# Nanobody variants against antibiotic biosynthesis monooxygenase

Target, antibiotic biosynthesis monooxygenase: MAAFVQIIEYRTSKPDEVAALTEEFRKAREAAGDGEAPVRATTGQDRDDPGRFLSIVEFASYEAAMENSNRADTTEFAQKMMALCDGETKFHNLDVTQSMEYTR

Starting nanobody, numbered sequentially rather than by an antibody scheme: QLQLVESGGGLVQAGGSLRLSCTASGFPFYMGWFRQGPGKEREFVASIFFNFWFTYYADSVKGRFTISRDNAKNTLYLQMNSLKSEDTAVYYCAKGKDHLKMDGLLYYDYVDVWGKGTRVTVSS

Predicted starting complex, target first:
């Protein structure tokens, strides 16, 4: 039941290193078991531009997203991620206005 | 339309403190402060990127100025301590584009919304 979504667009020539860093961060956060976590995170590679990736991160609320953003481990993770990315990173911060689930 | 409204400028003695406020009508995630002294170009002072709480300061203000935000009030602050005559300027609140350069600095040409400015005068 996400009410807030962040979309992060980035380029990397090191997608395996990005995946390893992301998995290390996920495991460390899960082991700590504290604070707010995303409801879901999905990463995709652009079929028309294979160096470009989008991560779609869903949060229960704006407040949950801000609580996550204020954590020192989030800041540290983001700094390491930026070092693996090329060029600029684009961010979208979205209030969910409509959410639909399709069943069979 | 996003609107930025500054307040808190005024006259202060050297060595004194002043806090500037900037209220945004929306929820910008990349904001900062610039200033323009007499006869000078507008220059970067400080910025904050709220997605990761990245903060950056011009060398001339490091250790004296602090940028922060009250998330509940959607208000950006610039706490200015140990003020010098060189800090005399019109201070502008700024909203950056939704792109972050690798060094994290808010460059002048990446600002897409400016406030009207608030004047700070530091007397010796």

Every structure and effect on binding described here was computed, not measured.

## Step 1: D98W

D98W was predicted to impair binding severely. Asp98, in the binder's CDR3 loop, had formed a backbone-to-backbone hydrogen bond with Phe91 on a target strand. The variant could not be placed reliably, perhaps because tryptophan is too bulky where two backbones meet.

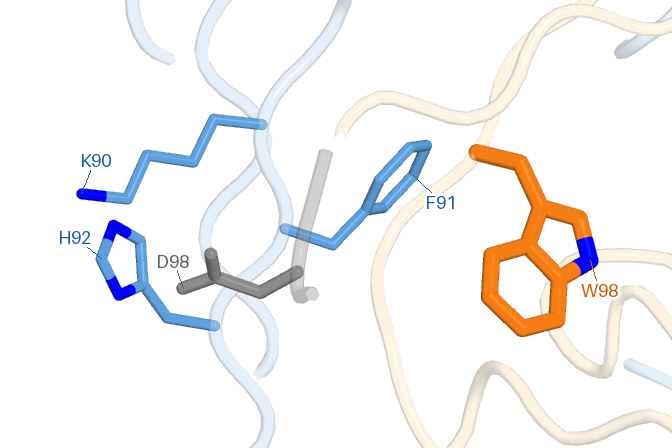
D98W overlaid on the earlier pose, with the old side chain gray, the new one orange and target Lys90, Phe91 and His92 blue. The close-ups each come from a single predicted structure, whose polar contacts are dashed; the text counts only contacts that most of the models share.

## Step 2: F29P, F54Y and H99G

With F29P, F54Y and H99G, predicted binding was far weaker. Binder Phe29 had rested against target Phe4, Tyr62, Met66 and Asn93, binder Phe54 against a target helix, and binder His99 against target Lys90. No dependable pose emerged, and the blame cannot be assigned to one change.

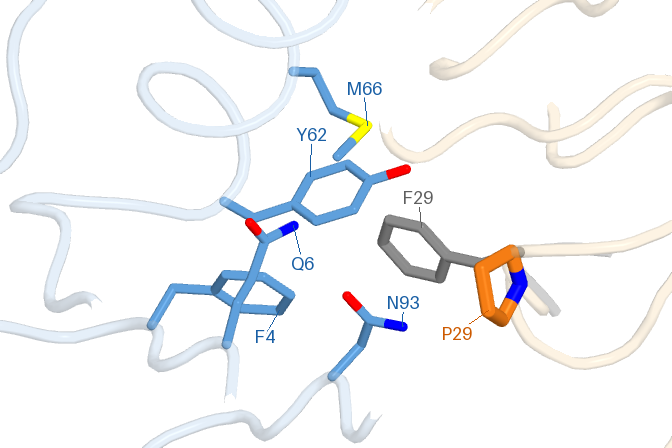
F29P overlaid on the earlier pose, near target Phe4, Tyr62, Met66 and Asn93.

## Step 3: D98V

D98V left predicted binding essentially unchanged and was not kept. Valine preserved the backbone bond to target Phe91 and also packed against that residue. Such a bond needs no side-chain atoms, which may explain why the acid was dispensable.

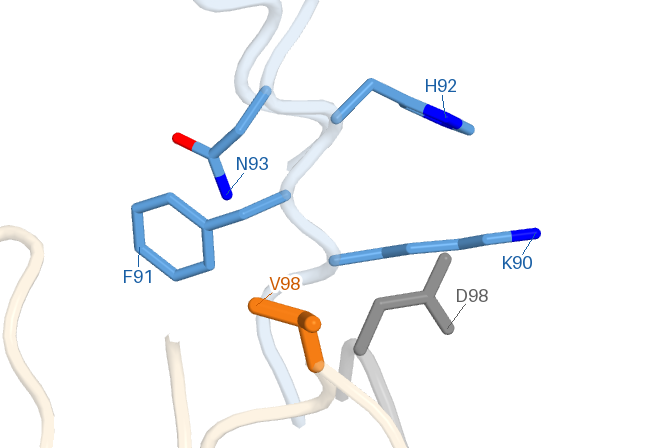
D98V beside target Lys90, Phe91, His92 and Asn93.

## Step 4: F29Q

Predicted binding was reduced by F29Q, and the variant's placement was uncertain. A polar amide in CDR1 was probably a poor substitute for a ring lying against the hydrophobic surfaces of target Phe4, Tyr62 and Met66.

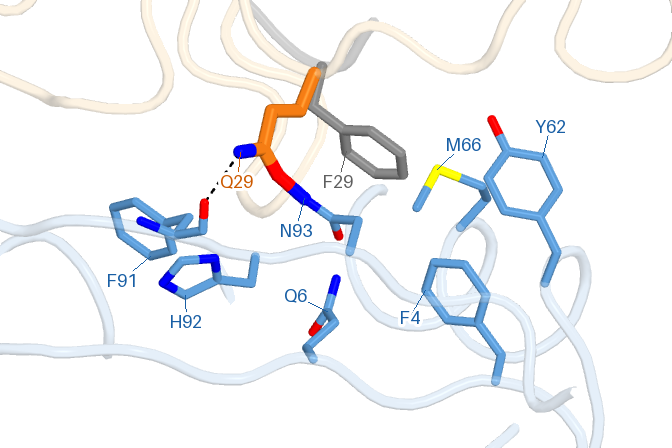
F29Q with target Phe4, Tyr62, Met66 and Asn93.

## Step 5: F54M, L100G and Y110F

The variant carrying F54M, L100G and Y110F was expected to be a much weaker binder, and it had no trustworthy pose. The changes removed the ring on a target helix, the leucine against target Met82 and Phe91, and the hydroxyl able to bond to target Glu88. Any of these could have mattered.

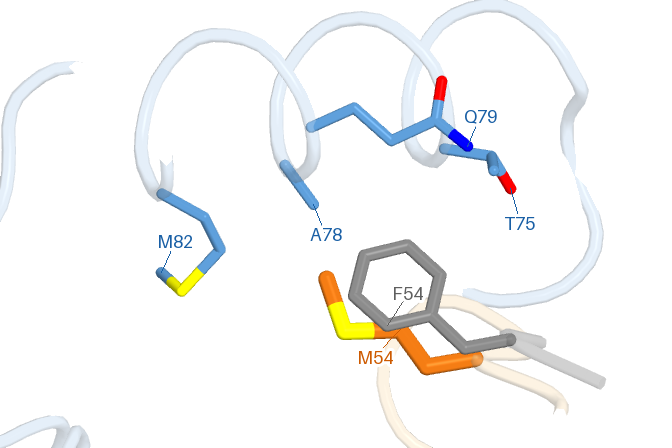
F54M beside target Thr75, Ala78, Gln79 and Met82.

## Step 6: H99I

H99I was predicted to improve binding, and it replaced the starting sequence as the best design so far. Histidine had contacted only target Lys90, whereas isoleucine also reached target Glu88. Binder Asp98 gained packing against target Phe91 too. Charged residues have hydrocarbon stems, which plausibly suited the aliphatic side chain.

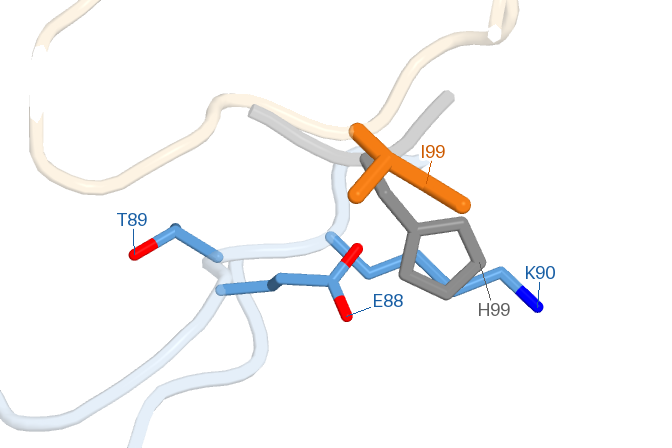
H99I beside target Glu88, Thr89 and Lys90.

## Step 7: F29V, I99R and M102V

Together, F29V, I99R and M102V were predicted to weaken binding greatly. Binder Val29 merely grazed target Asn93, while binder Val102 kept target Gly87 but lost Cys85 and Asp86. Binder Arg99 formed a salt bridge with target Glu88 but sat near the like charge of target Lys90. Lost packing, repulsion or both may have outweighed the new bridge.

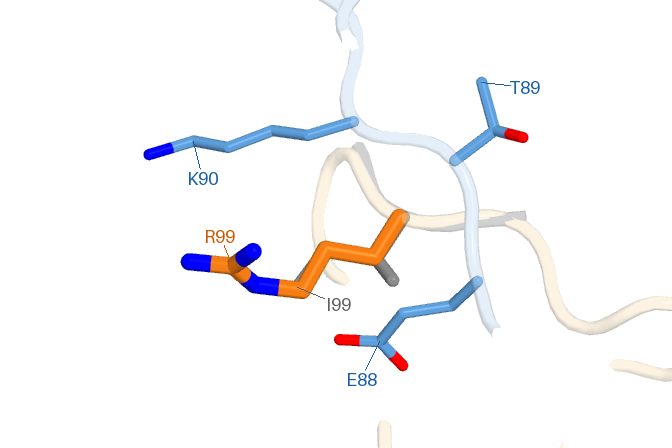
I99R with target Glu88, Thr89 and Lys90.

## Step 8: D98S

Predicted binding was weaker with D98S. Serine retained both the backbone bond and the packing with target Phe91, so local contacts do not explain the result. Farther away, binder Asn51 lost hydrogen bonds to target Ser69 and Asn93, and binder Phe52 lost one to target Thr75, suggesting a shifted fit.

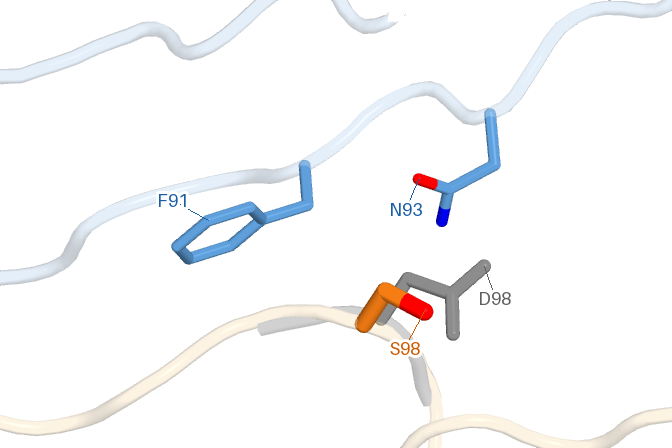
D98S beside target Phe91 and Asn93.

## Step 9: N51M, M102D and Y110H

Combining N51M, M102D and Y110H was predicted to strengthen binding, and all three joined the best design so far. In CDR2, Met51 gave up a hydrogen bond to target Asn93, kept the backbone bond to Ser69 and gained packing on target Gln6 and Phe91. Binder Asp102 hydrogen-bonded to the backbone of target Gly87, while binder His110 lost tyrosine's bond to target Glu88. The gains presumably outweighed the losses, though no single change can take the credit.

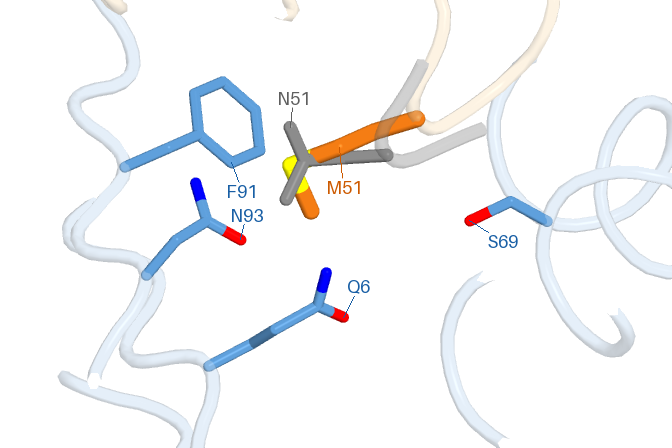
N51M among target Gln6, Ser69, Phe91 and Asn93.

## Step 10: F29L

F29L was expected to give a weaker binder. Phenylalanine had contacted target Met66 and Asn93, but leucine reached only Asn93. Hydrophobicity alone therefore seemed insufficient without the ring's size and shape.

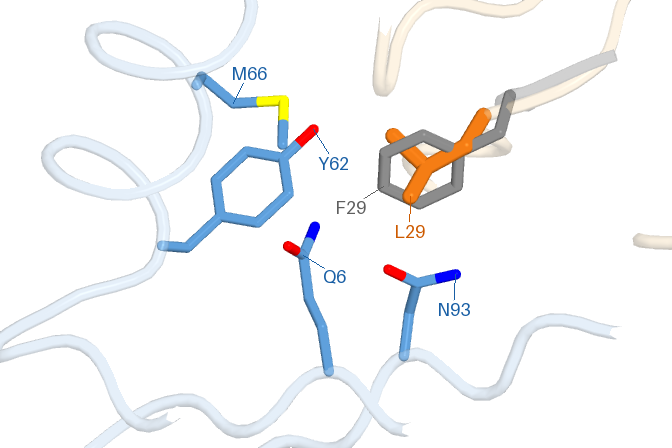
F29L near target Gln6, Tyr62, Met66 and Asn93.

## Step 11: D102Y

D102Y reduced predicted binding. Aspartate had nestled against target Gly87 and hydrogen-bonded to its backbone, whereas tyrosine made only glancing contact. The large ring apparently fitted this target loop less well.

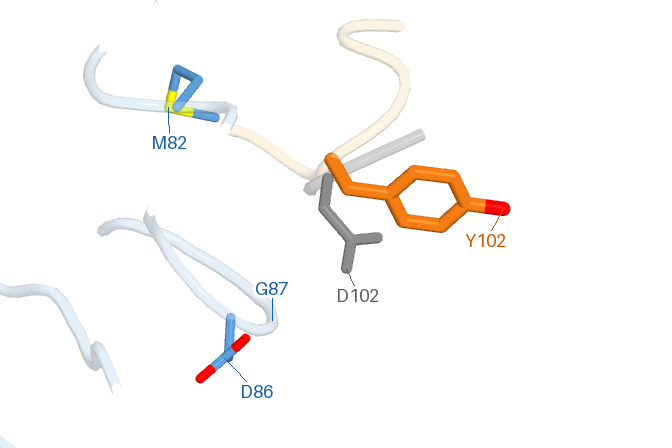
D102Y near target Met82, Asp86 and Gly87.

## Step 12: L100F

Predicted binding was sharply reduced by L100F. The ring kept leucine's contacts with target Met82 and Phe91 and its backbone bond to target Thr89. However, binder Lys101 lost its salt bridge to target Glu88, and binder Trp53 its hydrogen bond to target Asn70. The extra bulk may have disturbed the wider interface.

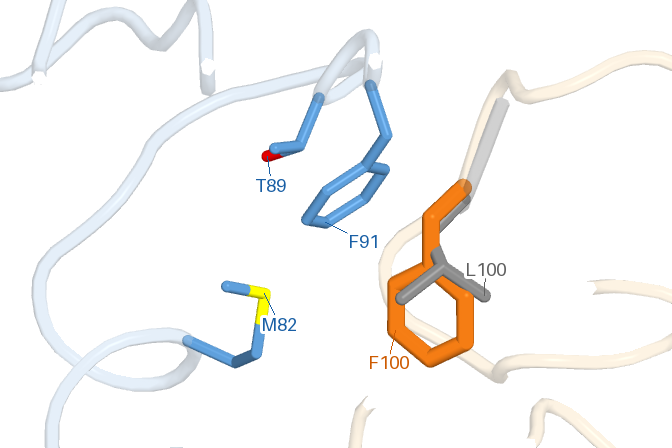
L100F beside target Met82, Thr89 and Phe91.

## Step 13: F54L

After F54L, predicted binding was about the same, so binder Phe54 stayed. Its ring had covered target Thr75, Ala78, Gln79 and Met82, of which leucine retained only Gln79. New contacts from binder Phe29 to target Tyr62 and from binder Phe52 to target Thr74 may have compensated.

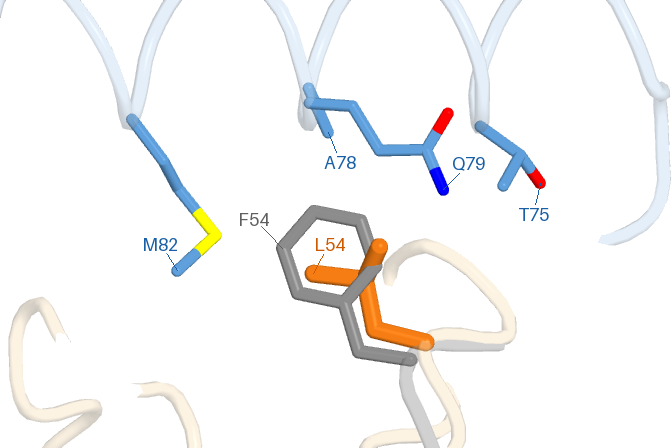
F54L alongside target Thr75, Ala78, Gln79 and Met82.

## Step 14: H110Y

Predicted binding was stronger with H110Y, which entered the best design so far. Histidine had scarcely reached target Glu88, while the restored tyrosine packed against it and formed a hydrogen bond, probably thanks to its greater length. The gain came even though binder Asp102 lost its bond to target Gly87, and it suggests that step 9 had succeeded despite Y110H.

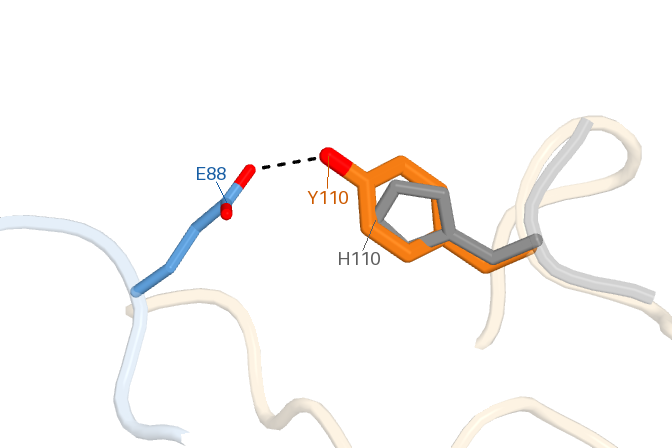
H110Y beside target Glu88.

## Step 15: F54I, L100N and K101N

F54I, L100N and K101N were jointly predicted to impair binding heavily, leaving no reliable pose. Binder Phe54 and Leu100 had both leaned on target Met82, and binder Lys101 had paired with the charge of target Glu88. A polar residue in place of Leu100 is a plausible cause, but it was not tested alone.

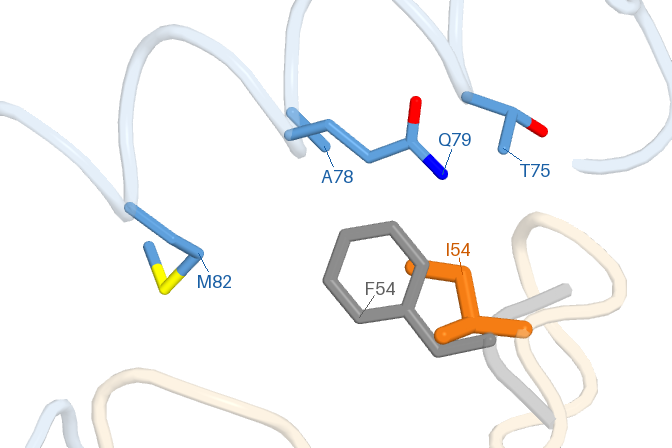
F54I overlaid on the earlier pose, near target Thr75, Ala78, Gln79 and Met82.

## Step 16: F52Y

F52Y made no clear difference to predicted binding and was not adopted. Tyrosine reproduced the backbone bond to target Thr75 and the packing on target Ala78 and Phe91. Its hydroxyl seemed tolerated but gained no partner.

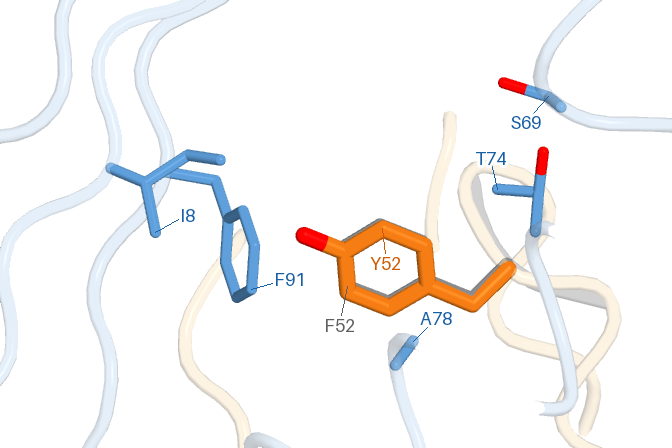
F52Y among target Ile8, Ser69, Thr74, Ala78 and Phe91.

## Step 17: K101M

With K101M, predicted binding was effectively unchanged, and lysine was retained. Methionine still lay against target Glu88 but could not form the salt bridge. Binder Asp102 gained hydrogen bonding to target Gly87, so either that offset the loss or the bridge had contributed little.

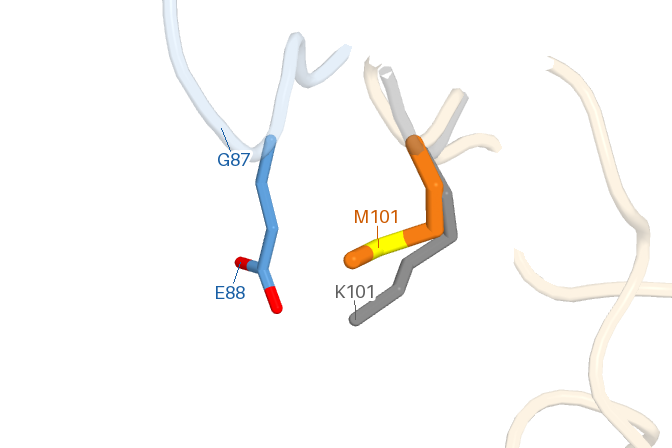
K101M beside target Gly87 and Glu88.

## Step 18: F49N, F50W and D102K

F49N, F50W and D102K together were predicted to weaken binding. Binder Asn49 only brushed target Phe91, and binder Phe52 lost its packing there too. Binder Trp50 stayed on target Met66, while binder Lys102 left target Gly87 to bond with the backbone of Cys85. Uncovering target Phe91 may have been costly, although the changes cannot be separated.

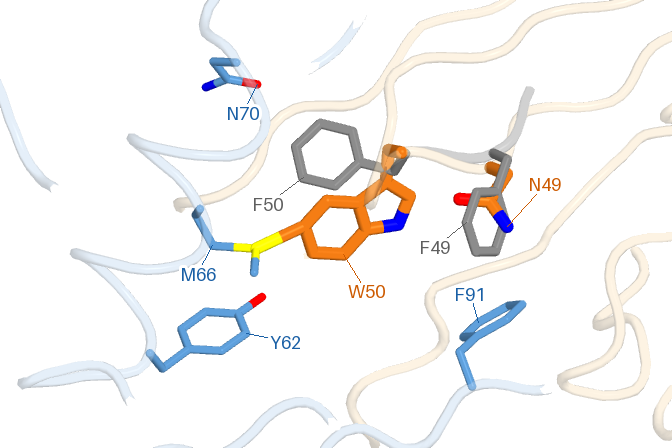
F50W and F49N with target Tyr62, Met66, Asn70 and Phe91.

## The resulting design and what the target favors

The best design overall came from step 14. It carried H99I, N51M and M102D, with Tyr110 restored. Its interface was modelled with confidence, and its predicted binding was far stronger than that of the starting nanobody.

Final sequence: QLQLVESGGGLVQAGGSLRLSCTASGFPFYMGWFRQGPGKEREFVASIFFMFWFTYYADSVKGRFTISRDNAKNTLYLQMNSLKSEDTAVYYCAKGKDILKDDGLLYYDYVDVWGKGTRVTVSS

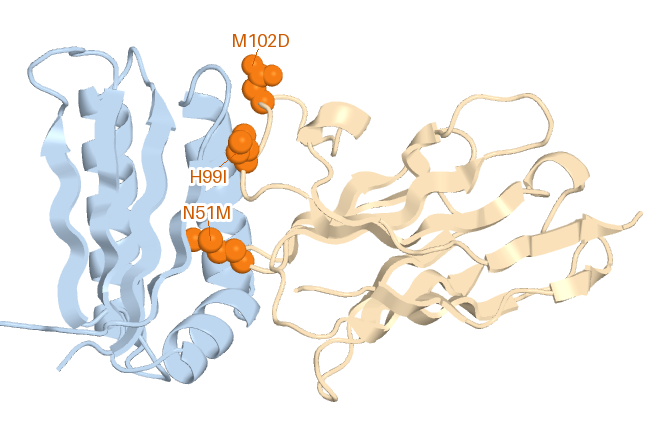
The final complex, with the target pale blue, the binder pale orange and side chains that differ from the start as orange spheres.

The predictions favored a hydrophobic cluster around target Phe91, supplied by binder Phe49, Met51, Leu100 and either phenylalanine or tyrosine at 52. Backbone bonds from binder positions 98 and 100 held CDR3 along target Phe91 and Thr89, with aspartate or valine acceptable at 98. Against the target's helices, binder position 29 did best with phenylalanine, whereas 54 accepted phenylalanine or leucine.

Along target Gly87 to Lys90, the favored binder had an aliphatic Ile99, a hydrogen-bonding Tyr110 and a compact Asp102, while its position 101 needed no charge. The predictions argued against extra bulk at binder positions 98, 100 and 102, serine at 98, histidine at 110 and loss of the ring at 29. Glycine or asparagine at 100 and asparagine at 49 also looked risky, though they appeared only alongside other changes.